Recognition of a DUF1127 domain by a nanobody

The surface covered by the nanobody lay in the C-terminal half of a DUF1127 domain-containing protein from Starkeya novella. It consisted of short helices and an adjoining piece of loop, with nonpolar side chains set among polar and charged ones. Every structure and every effect on binding described here was calculated rather than measured.

Target sequence: MHTPTTIPPLTPRPAPAAERATERRRVDRENATRLARTYDERLQVMAKDVEHILARQDSVTPDDLATLGWTSAEIVEMSPEALNIVRARATRHAH

Starting nanobody sequence: EVQLVESGGGLVQPGGSLRLSCAASDYISSLDIVGWYRQAPGKGREFVAAIASSGNIDYADSVKGRFTISRDNSKNTVYLQMNSLRAEDTAVYYCAAVDWGPSFARYWGQGTQVTVSS

Here is the predicted structure of the unmutated complex.
């Protein structure tokens, strides 16, 4: 899976106003389609992103998820459950 | 367990200002994200602003340039300065926080009412 270039970073980059308006309308339509998915499907994507970060680092931070394009709203709303999914998977590997 | 208490809401005229406070029962600097949401009557809860432990800040488009989120670790408080208030800013404002510690959890305050009316 490619890291989507359409997910905005936390630090905004300048762009011409007309181009930002057009891109915002396209992103809004794509977001509506994504929101038709179940909450569980979105949680699994975030959980996978957390696992990928932990494969490279000793810890994960909200900034790591933001770098992958998760919004602060999504992080606040979803990250506790996503991290619990990752934790539960790690616990199941202990016999 | 983290407890969050919002204060600073009230009645204000259009164009006015208010500063909301979110006081935490634990070190606010140890919370991974603290943010503000709002809910108008009959509508869903809407993201307003957040500040991460790194200091990174994010705002909803509808409030950019008018609202400022900040953190004061010495007072264990996150603030939302709301300027140029409009009728559509009328809502109950909730503080939320995420703690990625051992018991990974999200906390909500009870909310504070902001009413912008002539």
């Amino acid at each position: 899976m490619h890291t989507p270039t359409t997910i905005p970073p936390l630090t905004p980059r300048p762009a011409p106003a007309a181009e930002r308006a057009t891109e915002r309308r396209r992103v809004d339509r794509e977001n509506a389609t994504r929101l038709a998915r179940t909450y569980d499907e979105r949680l699994q994507v975030m959980a996978k992103d957390v696992e990928h970060i932990l494969a490279r680092q000793d810890s994960v931070t909200p900034d790591d998820l933001a770098t992958l394009g998760w919004t602060s709203a999504e992080i606040v709303e979803m990250s506790p459950e996503a991290l619990n999914i990752v934790r539960a998977r790690a616990t199941r590997h202990a016999h | 367990e983290v407890q969050l208490v919002e204060s600073g809401g009230g009645l204000v005229q259009p164009g006015g200002s208010l500063r909301l406070s979110c006081a935490a029962s634990d070190y606010i600097s140890s919370l991974d994200i603290v943010g503000w949401y709002r809910q108008a009557p009959g509508k869903g809860r809407e993201f307003v602003a957040a500040i991460a432990s790194s200091g990174n800040i994010d705002y909803a488009d509808s409030v950019k340039g008018r609202f400022t989120i900040s953190r004061d670790n010495s007072k264990n408080t996150v603030y939302l300065q709301m300027n140029s208030l409009r009728a559509e800013d009328t809502a109950v404002y909730y503080c939320a926080a995420v703690d990625w510690g051992p018991s990974f959890a999200r906390y909500w305050g009870q909310g504070t009412q902001v009413t912008v009316s002539s």

Residues were numbered consecutively along each chain, without an antibody numbering scheme. Each variant was made from the template, the best design up to that point, and compared with it. The starting nanobody could not be placed reliably on the target, so its residues had no assignable contacts.

The first variant carried Ala96→Tyr at the base of the nanobody's CDR3. The mutation was predicted to diminish binding. The complex remained ill defined, leaving no contacts to explain the loss.

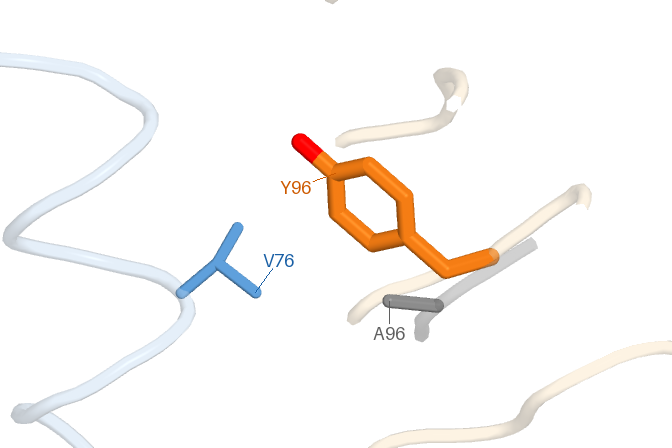
Ala96→Tyr near target Val76, with the old side chain in gray, the new one in orange and the target in blue. In every panel, a dashed line is a polar contact in that particular model; some don't hold up in repeat predictions, and the text doesn't count them.

Asp58→Met in CDR2 and Val98→Met in CDR3 replaced an acid and a branched hydrocarbon with long, flexible side chains. Together they were predicted to diminish binding. No dependable arrangement emerged, and the two effects could not be separated.

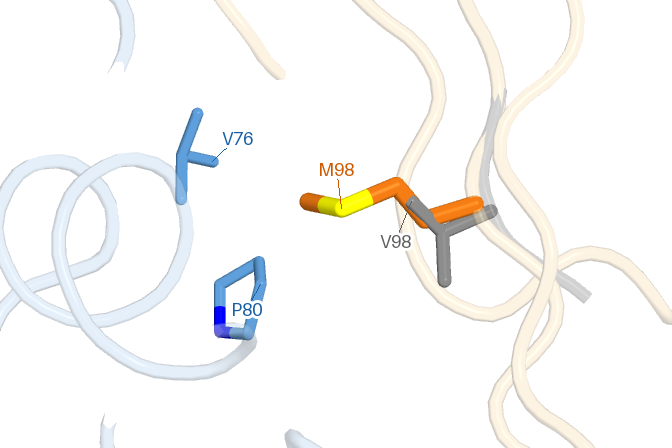
Val98→Met with target Val76 and Pro80, the old nanobody superposed on the new.

Asn56→Asp added a negative charge to CDR2, while Arg106→Lys kept a positive one in CDR3. Predicted binding diminished. The nanobody still had no settled position from which to read a cause.

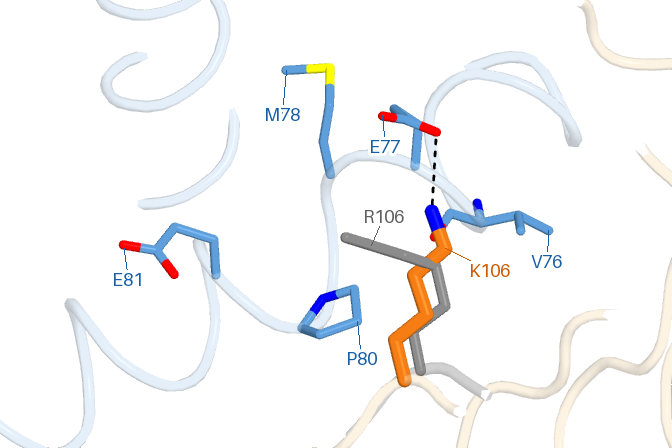
Arg106→Lys beside target Val76, Glu77, Met78, Pro80 and Glu81.

Asn56→Gly removed a CDR2 side chain, and Trp100→Phe made an aromatic group in CDR3 smaller. The pair was predicted to leave binding about the same. The interface stayed unresolved, and the starting design remained the template.

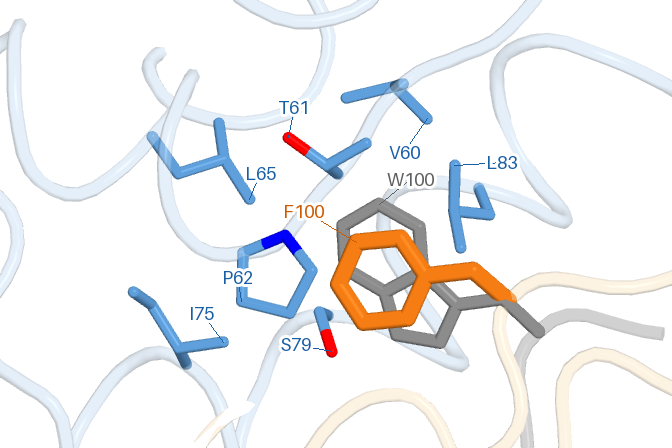
Trp100→Phe among target Val60, Pro62, Leu65, Ile75 and Leu83.

Two charges were introduced by Ser54→Asp in CDR2 and Ala96→Lys in CDR3. This variant was predicted to diminish binding, and its placement was again uncertain. Both replacements of Ala96 had been much larger than alanine, which may indicate limited room, although only tyrosine was tested alone.

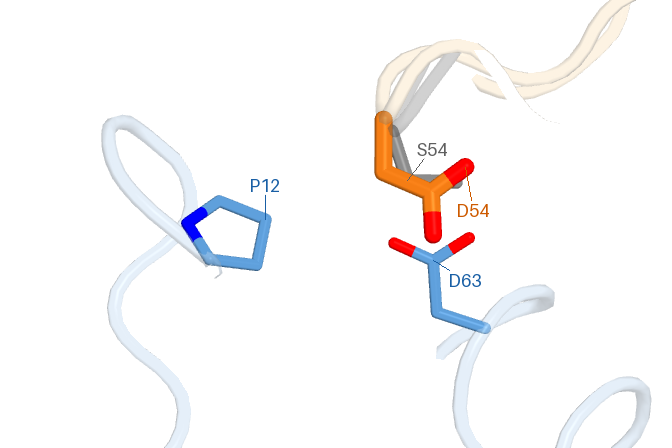
Ser54→Asp with target Pro12 and Asp63, the old nanobody superposed on the new.

In CDR3, Ser103→Glu and Phe104→Met added an acid and removed an aromatic ring. The calculation indicated diminished binding, with no trustworthy contacts to account for it.

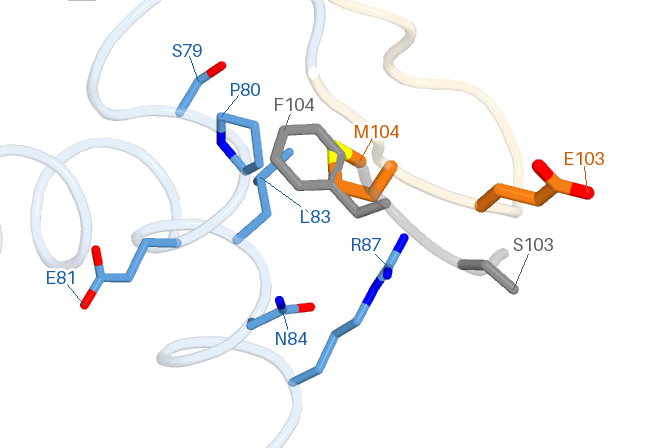
Ser103→Glu and Phe104→Met near target Pro80, Glu81, Leu83, Asn84 and Arg87.

Ser54→Ala deleted a single hydroxyl group from CDR2. It was predicted to diminish binding. A lost hydrogen bond was a possible cause, but the complex was too uncertain to show one.

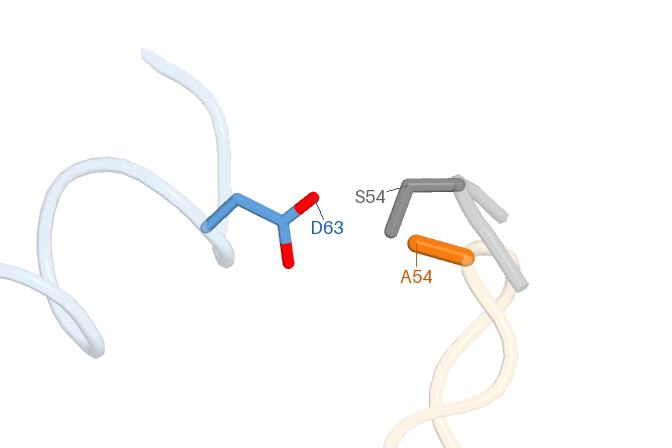
Ser54→Ala next to target Asp63.

The next variant combined Ala52→Phe and Ile57→Met, both in CDR2. It was predicted to boost binding greatly and became the template. The nanobody now took a well-defined position, with Phe52 lying against target Pro62, Asp63, Ala66, Ser72 and Ile75. Met57 made no persistent contact with the target. The ring probably anchored CDR2 by covering a patch that a methyl group could not span, though an indirect contribution from Met57 was not excluded.

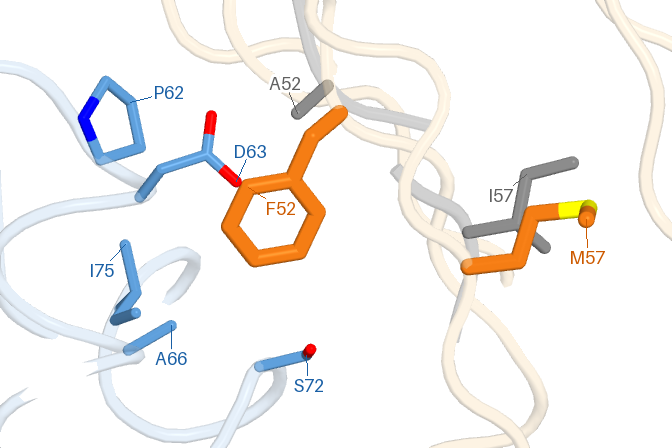
Ala52→Phe and Ile57→Met, with target Pro62, Asp63, Ala66, Ser72 and Ile75.

Pro102→Gly and Phe104→His then altered CDR3. The backbone of Pro102 had accepted a hydrogen bond from target Arg87, and Phe104 had rested on target Pro80, Leu83, Asn84 and Arg87. Little change in binding was predicted, and the template was retained. Gly102 only grazed Arg87, while His104 lay against Leu83 and Arg87 and formed hydrogen bonds to Asn84 and Arg87. These polar interactions may have offset what was lost.

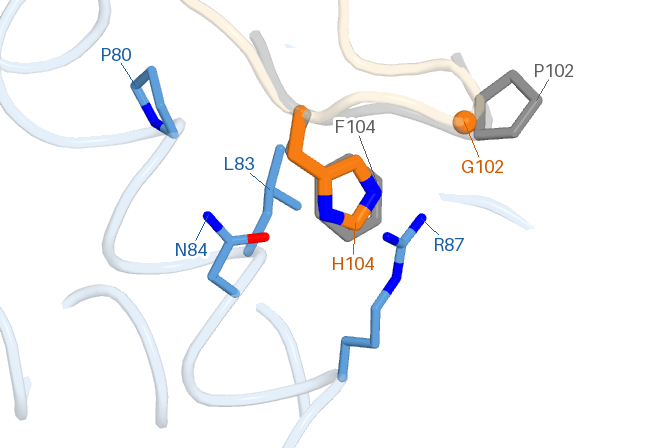
Pro102→Gly and Phe104→His with target Pro80, Leu83, Asn84 and Arg87, the two nanobodies superposed.

Asp58→Thr changed a CDR2 residue that had sat against target Ser72 and hydrogen-bonded to it. This mutation alone was predicted to diminish binding sharply, and the defined complex was lost. Threonine can also form hydrogen bonds, but it is branched, uncharged and shorter in reach. The site therefore seemed to require the carboxylate or its particular geometry.

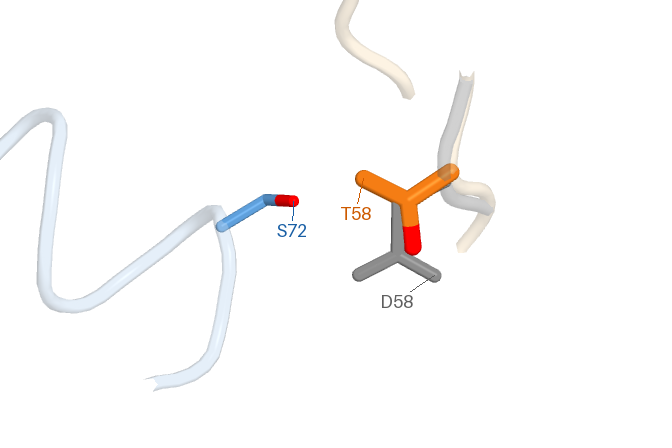
Asp58→Thr at target Ser72, the variant superposed on the earlier complex.

Trp100→His was paired with Ala105→Trp in CDR3. Trp100 had been in contact with target Val60, Thr61, Pro62, Leu65, Ser79 and Leu83, with a hydrogen bond to Ser79, whereas Ala105 had just brushed target Pro80. Predicted binding was greatly diminished, and the nanobody could no longer be placed. Histidine may have been too polar for this largely hydrophobic pocket, or the bulk at position 105 may have displaced the loop.

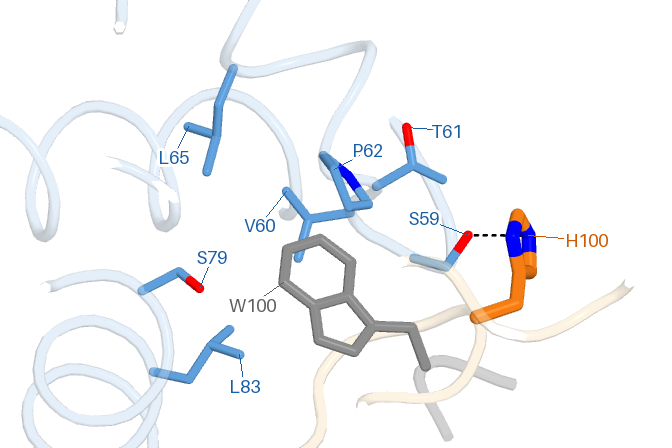
Trp100→His among target Val60, Thr61, Pro62, Leu65, Ser79 and Leu83.

Phe104→Ser removed the CDR3 ring that lay across target Pro80, Leu83, Asn84 and Arg87. Binding was predicted to be essentially unchanged, so the mutation was not kept. Ser104 still touched Pro80 and Leu83 and hydrogen-bonded to Arg87, as did the backbone of nanobody Gly101. Polar contacts at this edge could apparently substitute for aromatic packing.

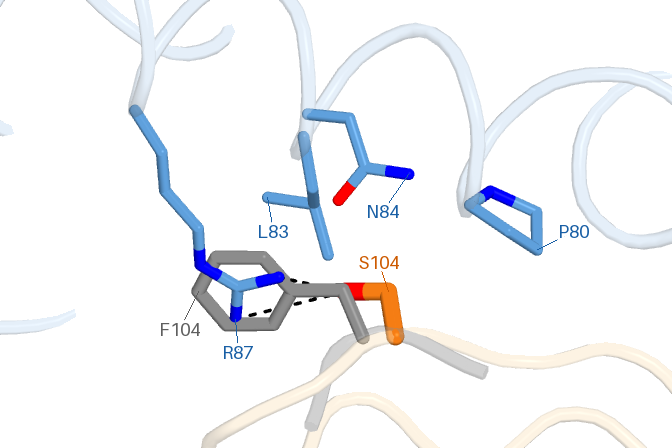
Phe104→Ser with target Pro80, Leu83, Asn84 and Arg87.

Ala50→Tyr and Ser54→Tyr enlarged two small residues in and around the CDR2 loop. Ala50 had made glancing contact with target Ser72, and Ser54 had hydrogen-bonded to target Asp63. The pair was predicted to diminish binding severely, and no reliable interface survived. Either ring could have crowded the target. Every variant that replaced Ser54 had fared worse, consistent with a need for a small hydrogen-bond donor, though only alanine had been tested separately.

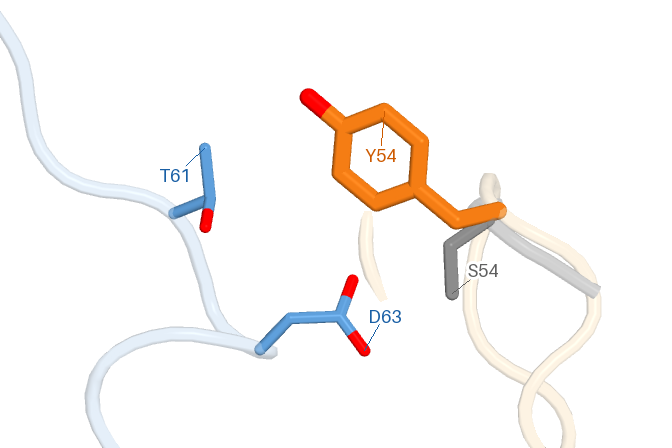
Ser54→Tyr near target Thr61 and Asp63, the variant superposed on the earlier complex.

Phe52→Leu and Val98→Phe took a ring from CDR2 and added one to CDR3. Phe52 had covered target Pro62, Asp63, Ala66, Ser72 and Ile75, and Val98 had fitted against target Val76 and Pro80. The prediction was for greatly diminished binding, with the nanobody's position again undetermined. Leucine may have underfilled one site or phenylalanine overfilled the other, so keeping both residues hydrophobic was not sufficient.

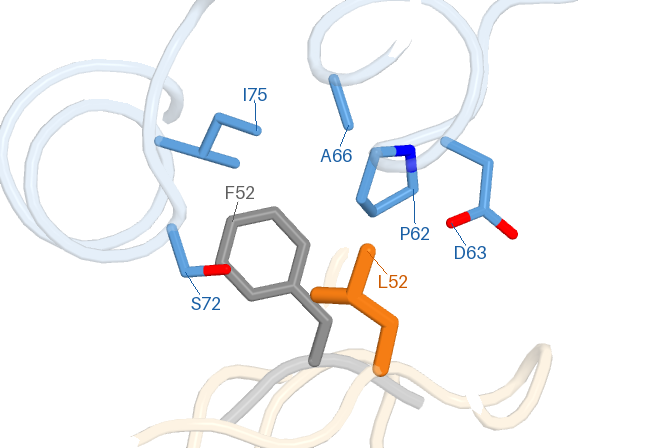
Phe52→Leu with target Pro62, Asp63, Ala66, Ser72 and Ile75.

Trp100→Phe was next made alone, replacing the indole that occupied the pocket around target Pro62, Leu65 and Leu83 and hydrogen-bonded to target Ser79. It was predicted to boost binding and was carried forward. Phe100 gave up the hydrogen bond but kept the packing contacts and added target Ile75. Nanobody Arg106 also took over contact with target Pro80 from Phe104. The smaller nonpolar ring probably seated better. The same mutation had shown no benefit alongside Asn56→Gly in the starting design, perhaps because it needed an established interface.

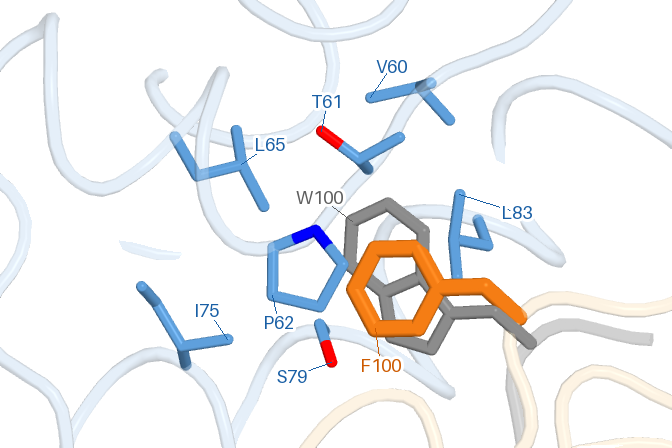
Trp100→Phe among target Val60, Thr61, Pro62, Leu65, Ile75, Ser79 and Leu83.

Asn56→Tyr in CDR2 was combined with Phe104→Ser in CDR3. Asn56 had hydrogen-bonded to target Asp63, and Phe104 had lain against target Leu83, Asn84 and Arg87. A boost in binding was predicted, and this variant became the template. Tyr56 only skimmed target Asp63 and Ser72. Ser104 touched target Pro80 and Leu83, and its backbone hydrogen-bonded to Asn84. The backbones of nanobody Phe100 and Gly101 gained hydrogen bonds to Arg87, and nanobody Arg106 formed a salt bridge with target Glu81. Meanwhile Phe52 lost contact with target Ala66, and Phe100 with target Ile75. The smaller serine may have let CDR3 settle closer, but it had been neutral in the previous template, so neither mutation could take the credit alone.

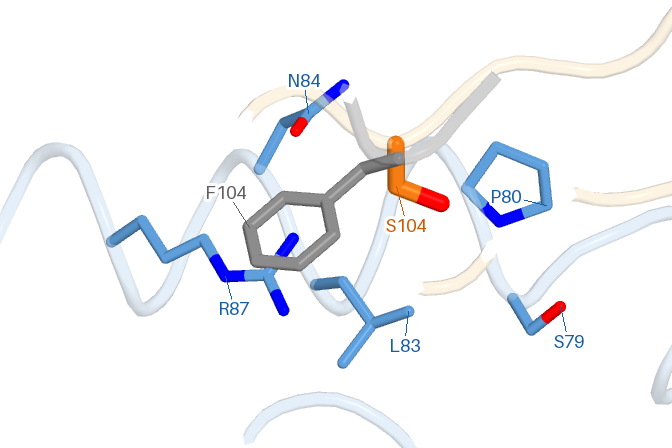
Phe104→Ser with target Ser79, Pro80, Leu83, Asn84 and Arg87.

Pro102→Gln and Arg106→Lys both fell in CDR3. Pro102 had bonded through its backbone to target Arg87. Arg106 had lain along target Val76, Glu77 and Pro80, hydrogen-bonded to the backbones of Val76 and Glu77, and paired with Glu81. The variant was predicted to diminish binding and was set aside. Gln102 kept the backbone bond and Ser104 gained a hydrogen bond to Arg87, but Lys106 retained only the contact with Val76. Framework Tyr37 of the nanobody also lost its hydrogen bond and packing with Glu77. The contacts pointed to the lysine, whose single amino group could probably not bridge partners as a guanidinium group did, though it was not tested alone.

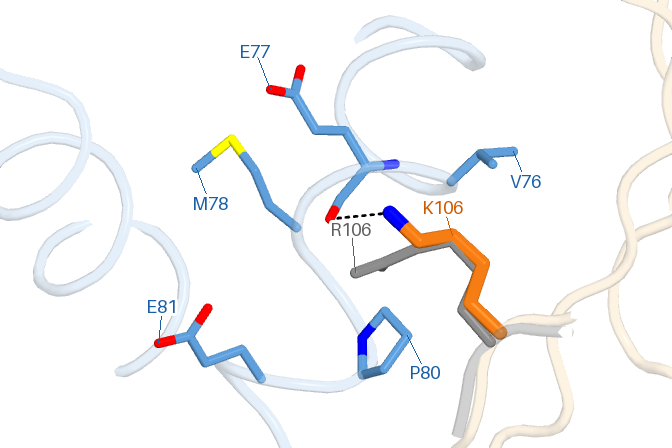
Arg106→Lys beside target Val76, Glu77, Met78, Pro80 and Glu81.

The best design overall carried Ala52→Phe, Asn56→Tyr, Ile57→Met, Trp100→Phe and Phe104→Ser. It had a confidently modelled interface and was predicted to bind far better than the starting nanobody.

Final nanobody sequence: EVQLVESGGGLVQPGGSLRLSCAASDYISSLDIVGWYRQAPGKGREFVAAIFSSGYMDYADSVKGRFTISRDNSKNTVYLQMNSLRAEDTAVYYCAAVDFGPSSARYWGQGTQVTVSS

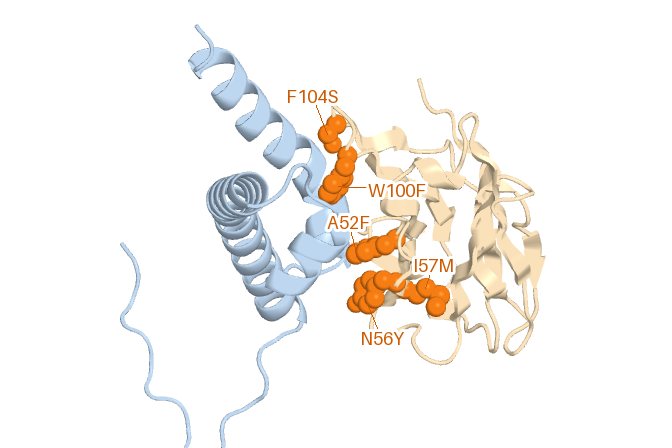
The final complex, with the target in pale blue, the nanobody in pale orange and the mutated side chains as orange spheres.

The predictions favored phenylalanine at nanobody positions 52 and 100, on either side of target Pro62. The first extended to target Ser72 and Ile75, and the second to target Val60, Leu65 and Leu83. Compact Val98 covered target Val76 and Pro80. Unmutated CDR1 residues Asp32 and Ile33 and framework residues Tyr37 and Phe47 completed the contact surface.

Around this core, the predictions favored Ser54 opposite target Asp63, Asp58 opposite target Ser72, and Arg106 linking the target backbone at Val76 and Glu77 to Glu81. The CDR3 backbone from positions 100 to 102 engaged target Arg87, and position 104 accepted a small polar residue. They argued most directly against threonine at 58 and, in the starting design, alanine at 54 and tyrosine at 96. On the weaker evidence of paired mutations, they also disfavored bulky residues at 50, 54, 98 and 105, leucine at 52, histidine at 100 and lysine at 106.